# Reshaping a nanobody against a beta-lactamase hydrolase-like protein

The target was a beta-lactamase hydrolase-like protein from Alphaproteobacteria, possibly a single domain of it. Every structure and outcome here came from computer prediction, not from an assay.

Target sequence: MQDIKHITPDFAVSPQIAPVQLAELKAAGFTTVICNRPDHEDAGQPSFAEIKAAAQASGLEALHIPVTPGQTTKYDVVAFDTAVTTAQGKVLAYCRTGARAQSLFAAIRG

Starting nanobody: QVQLVESGGGLVQAEGSLRLSCLVSGDIEDALIIGWYRQAPGKQREFVARIAINGDISYADSVRGRFTISKDNSKKTLYLQMGSLQPEDTAVYYCRLLDDRVYWGQGTQVTVSS

Residues are numbered sequentially along each chain, not by an antibody scheme, and all substitutions were in the nanobody.

The starting design lay across a helical face of the target. In CDR1, L32 rested on target K74 and V78, and I33 on target V78 and D81. R50 of CDR2 and R96 of CDR3 both formed salt bridges with target D81, which L98 also touched. Framework residues Y37 and F47 met target T85, while V102 and W104 covered the end of the target chain.

## Round 1

R went to S at position 50, R to Y at 96, and V to Q at 102. Predicted affinity decreased sharply, and the nanobody could not be placed with confidence. Besides their salt bridges, R50 had hydrogen-bonded to target T82 and R96 to the backbone of target I108. Neutral replacements probably left the carboxylate of target D81 without adequate partners.

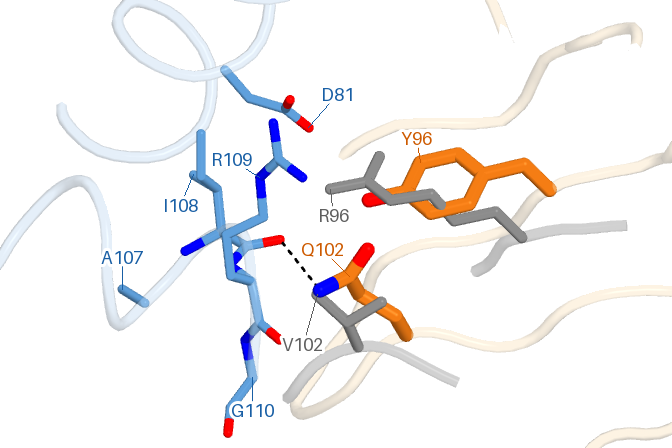
V102Q and R96Y near target D81 and A107 to G110, with old side chains gray, new ones orange and target residues blue. Only one of the repeated predictions is pictured each time, with dashes for its possible hydrogen bonds; the text counts only contacts that most of the models share.

## Round 2

The substitutions were L to Y at position 32, R to Q at 96, and L to S at 98. This variant was predicted to bind more weakly. Y32 kept target K74 and traded V78 for V77, while S98 left target D81 to hydrogen-bond with the A107 backbone. Q96 preserved the bond to the target I108 backbone but, being uncharged, lost the salt bridge, a likely cost.

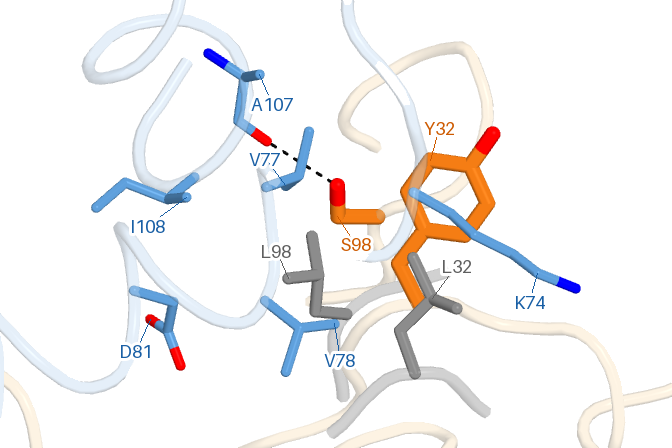
L32Y and L98S beside target K74, V77, V78, D81, A107 and I108.

## Round 3

Changing R to F at position 96 and V to D at 102 was predicted to destabilize the complex greatly. No reliable pose emerged. Phenylalanine could supply neither polar interaction of R96, and aspartate put a charge where valine had lain against hydrophobic target I108. Either could have been responsible.

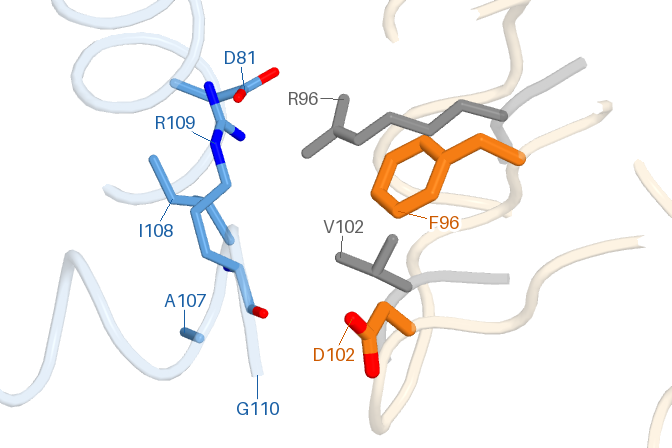
V102D and R96F with target D81 and A107 to G110.

## Round 4

I became P at position 33, R became G at 50, and R became I at 96. The result was far inferior by the score, with an uncertain binding position. Both positive partners of target D81 were gone, and proline may also have distorted CDR1 beside target V78.

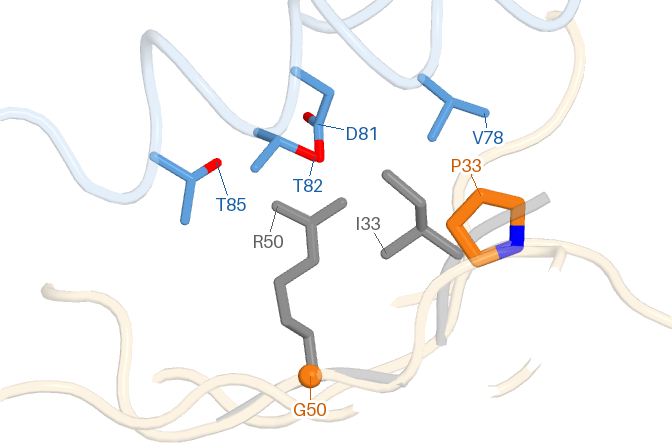
I33P and R50G, laid onto the earlier pose, near target V78, D81, T82 and T85.

## Round 5

With I to Y at position 33 and L to W at 98, the nanobody was predicted to bind worse. Y33 kept target V78 and hydrogen-bonded to D81, and W98 spread over target A107, I108 and G110. However, the pose shifted: R50 lost target T82, and F47 lost target T85. The larger rings apparently bought new contacts at the expense of existing ones.

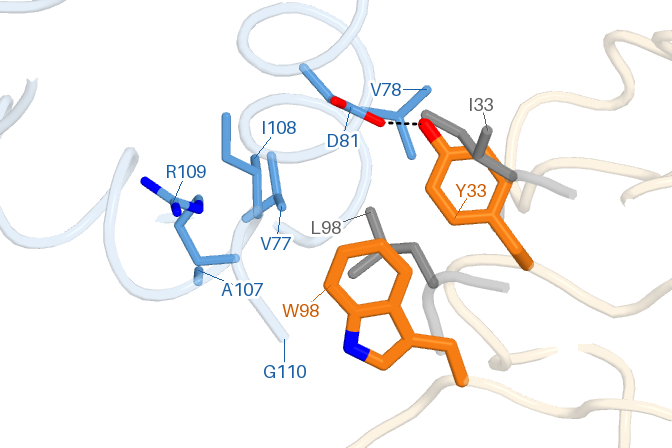
L98W and I33Y among target V77, V78, D81 and A107 to G110.

## Round 6

This round paired R to V at position 96 with V to L at 102. The variant was predicted to bind much more weakly and had no dependable pose. Leucine preserved the hydrophobic character next to target I108, so suspicion fell on V96, which lacked arginine's reach and charge.

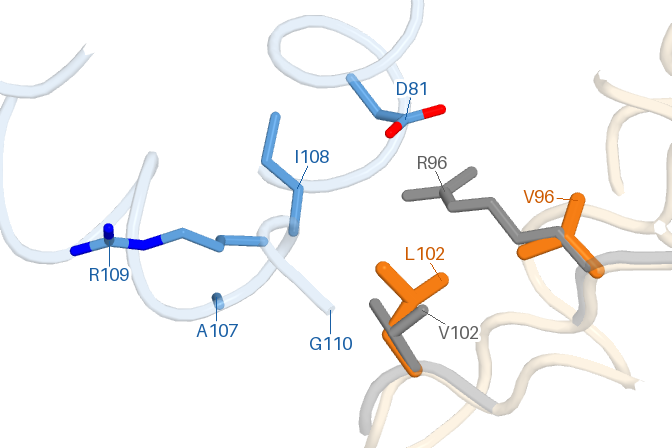
V102L and R96V, overlaid on the earlier pose, with target D81 and A107 to G110.

## Round 7

R changed to N at position 50, A to L at 52, R to L at 96, and L to I at 98. Predicted affinity fell steeply, and the model settled on no clear placement. A52 had made no lasting contact and the change at 98 was conservative, making the loss of both salt bridges to target D81 the likeliest cause.

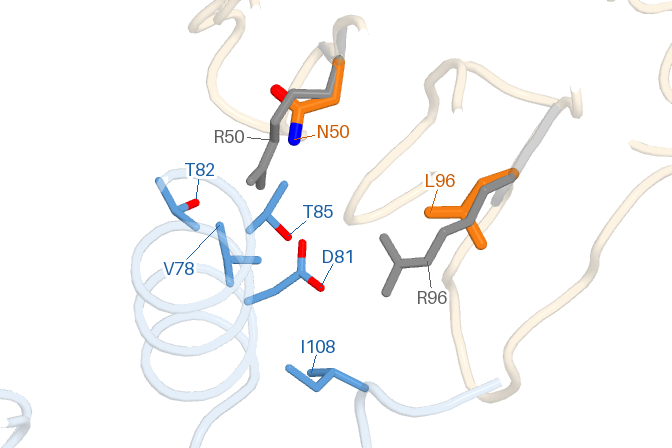
R50N and R96L, superposed on the earlier pose, near target V78, D81, T82, T85 and I108.

## Round 8

The variant carried L to I at position 32, I to T at 33, and V to I at 102. It was predicted to bind far worse. Its pose was unresolved although both arginines remained. Altered shape and added polarity beside target V78 may have mattered, but the contacts did not explain so large a drop.

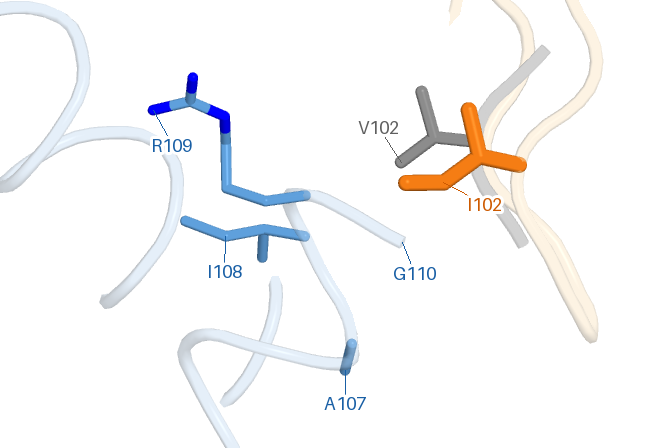
V102I beside target A107, I108, R109 and G110.

## Round 9

Substituting S to G at position 58 and R to H at 96 was predicted to destabilize the complex. S58 had only grazed target T86, and G58 made no lasting contact. H96, shorter than arginine and mostly neutral, lost both polar interactions and merely brushed target I108. New hydrogen bonds from Y37 to target R109 and Q44 to target D10 evidently did not compensate.

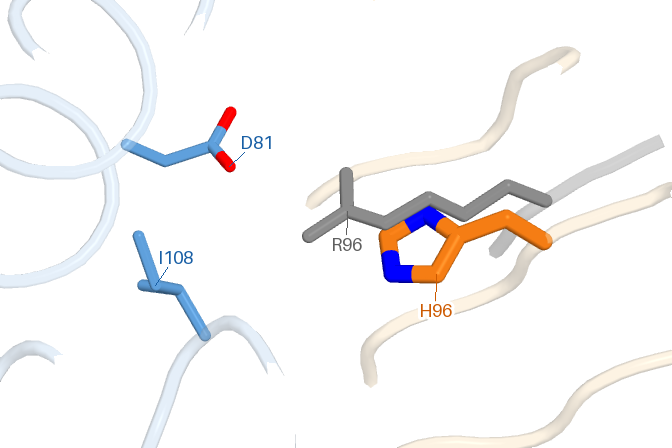
R96H with target D81 and I108.

## Round 10

L went to Y at position 32, I to Y at 33, and A to F at 52. By the score this was far inferior, and no trustworthy pose was found. Each tyrosine had appeared in a variant that still docked, so three aromatic rings together may have crowded the area around target V78.

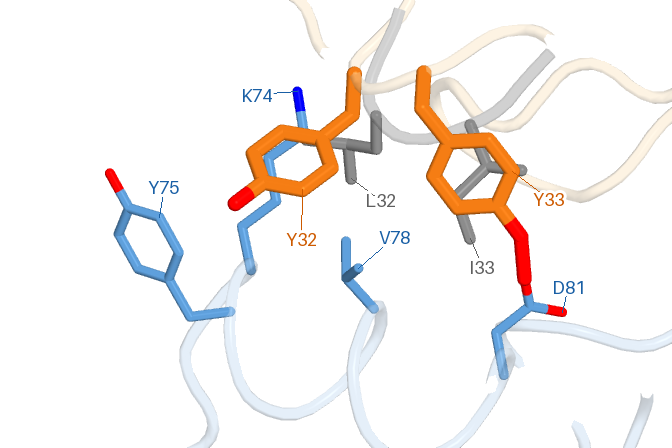
L32Y and I33Y near target K74, Y75, V78 and D81.

## Round 11

The substitutions were L to Y at position 32, I to V at 33, I to Y at 53, and L to I at 98. Predicted affinity increased greatly, and all four were carried forward.

Y32 lay against target K74 and V77, while the smaller V33 only skimmed target V78 and D81. Position 53, previously without a lasting contact, now covered target Y75 and V78. I98 moved from charged target D81 to I108, a more natural partner for a hydrocarbon side chain. Y37 and W104 also gained contacts with target R109. Broader hydrophobic coverage around intact salt bridges plausibly explained the gain, though no substitution was tested alone.

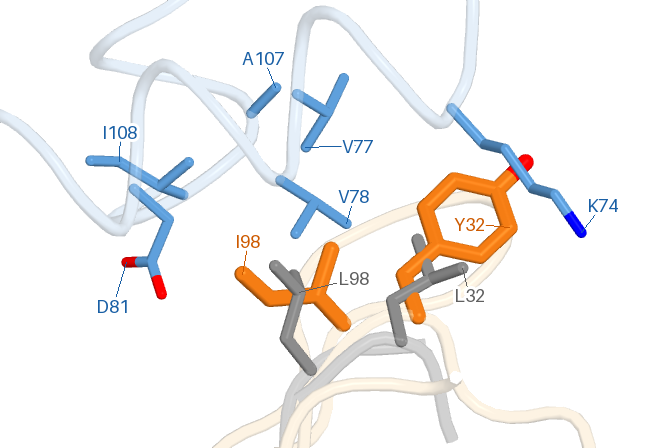
L32Y and L98I against target K74, V77, V78, D81, A107 and I108.

## Round 12

In the new best design so far, Y became N at position 32, R became F at 50, R became K at 96, and I became A at 98. This was predicted to destabilize the complex severely, leaving its geometry uncertain. Lysine kept a positive charge, but F50 could not pair with target D81, and N32 and A98 offered less surface to target V77 and I108.

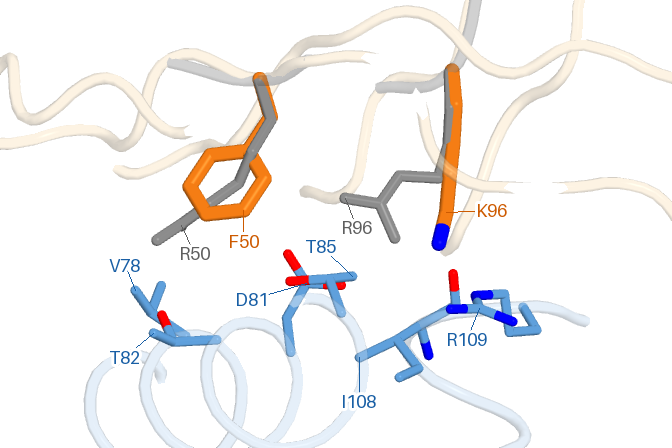
R50F and R96K, laid onto the earlier pose, near target D81, T82, T85, I108 and R109.

## Round 13

With A to I at position 52 and D to K at 100, the nanobody was predicted to bind more tightly, and both substitutions were kept. Alanine had scarcely reached target V78, whereas isoleucine packed against it, probably filling a hydrophobic gap. Position 100 had no lasting contact before or after, although an indirect effect of its charge reversal remained possible.

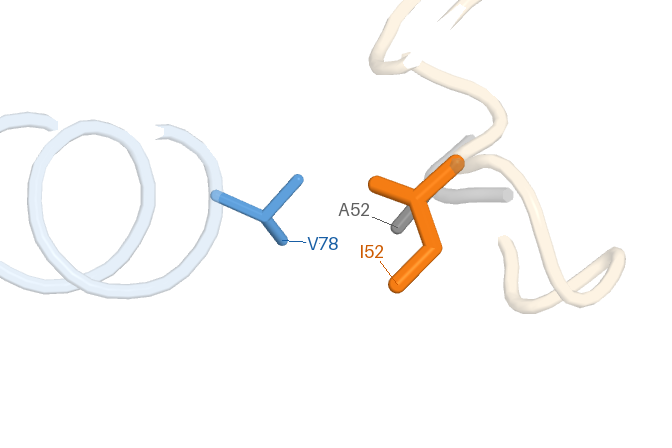
A52I next to target V78.

## Round 14

Y changed to M at position 53, D to T at 99, and V to L at 102. The variant was predicted to bind better and became the best design so far. M53 touched target K74, Y75 and V78, as tyrosine had by then. L102, like valine, covered target A107, I108 and R109, and position 99 stayed out of contact. A snugger fit was conceivable, but the unchanged contacts did not explain the gain.

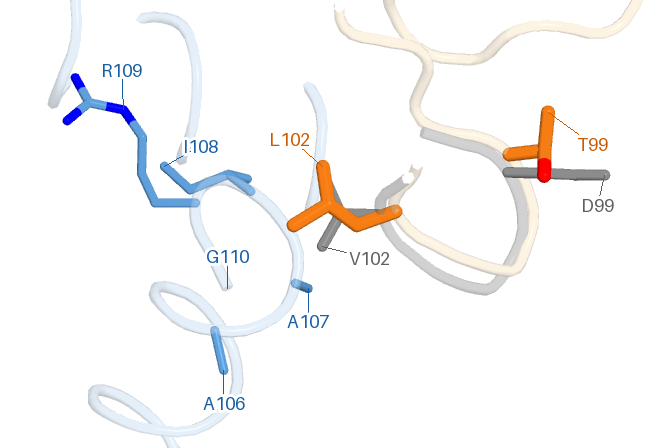
V102L and D99T with target A106 to G110.

## Round 15

Y went to T at position 32, V to S at 33, R to L at 96, and L to I at 102. It was predicted to bind far more weakly than the best design so far, without a credible pose. Small polar residues probably covered target V77 and V78 poorly, and L96 could not bridge to target D81.

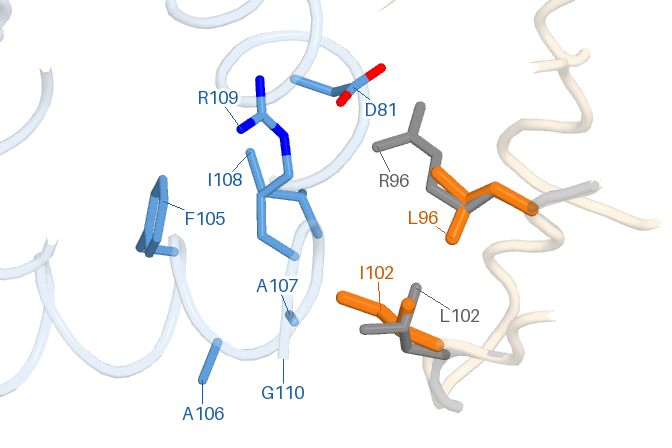
L102I and R96L, overlaid on the earlier pose, near target D81 and F105 to G110.

## Round 16

This round combined R to D at position 96 with L to I at 102. Predicted affinity dropped heavily, and the placement became unreliable. R96 had sat close to positively charged target R109, so an acid might seem attractive there. However, aspartate would also face target D81, presumably turning a salt bridge into repulsion.

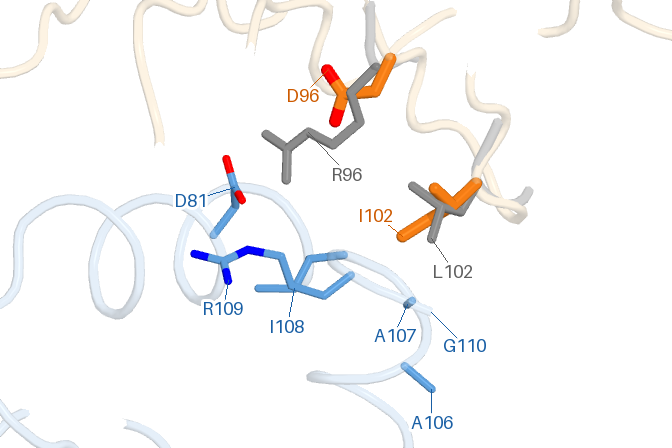
L102I and R96D, superposed on the earlier pose, with target D81 and A106 to G110.

## Round 17

I became T at position 52, R became Y at 96, and L became G at 102. The design was far inferior by the score and yielded no convincing pose. Threonine brought polarity to target V78, tyrosine removed a charge partner of target D81, and glycine left no side chain to cover target A107 to R109.

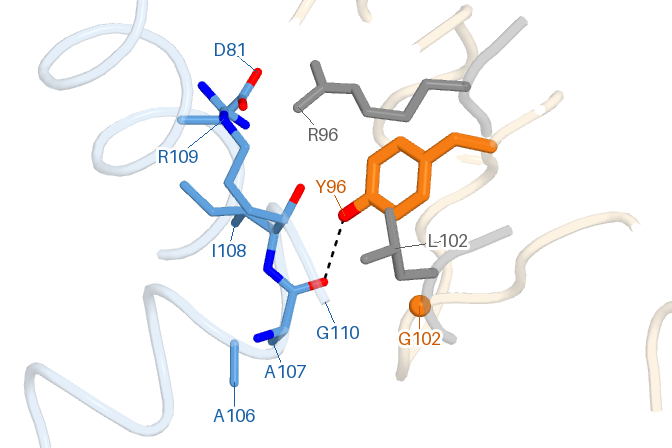
L102G and R96Y beside target D81 and A106 to G110.

## The final design

The best design overall came from round 14 and included the substitutions of rounds 11 and 13. It had a confidently modelled interface and was predicted to bind far more tightly than the start.

Final nanobody: QVQLVESGGGLVQAEGSLRLSCLVSGDIEDAYVIGWYRQAPGKQREFVARIIMNGDISYADSVRGRFTISKDNSKKTLYLQMGSLQPEDTAVYYCRLITKRLYWGQGTQVTVSS

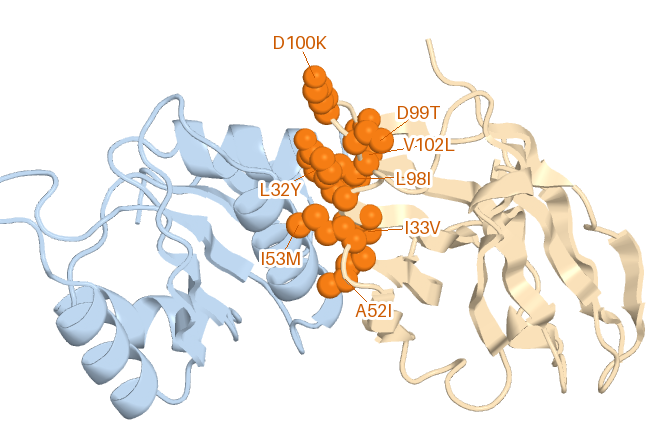
The final complex, with the target pale blue, the nanobody pale orange and side chains that differ from the start as orange spheres.

## What the target wants

The predictions favored arginines at nanobody positions 50 and 96, both paired with target D81 and also hydrogen-bonded to target T82 and the I108 backbone, respectively. Every variant replacing either fared worse, although neither was changed alone.

Around this polar center, they favored two largely hydrophobic patches. Nanobody Y32, I52 and M53 covered target K74, Y75, V77 and V78, with a compact valine alongside at 33. Aliphatic I98 and L102 covered the stretch from target A107 to R109. The framework contributed through F47 on target T85, Y37 on target R109, and Q44 on target P9 and D10.

The modelled outcomes argued against surrendering either salt bridge, adding bulky rings at 33 or 98, or putting small polar residues on the hydrophobic patches. Because substitutions always came in groups, these remain inferences from combinations.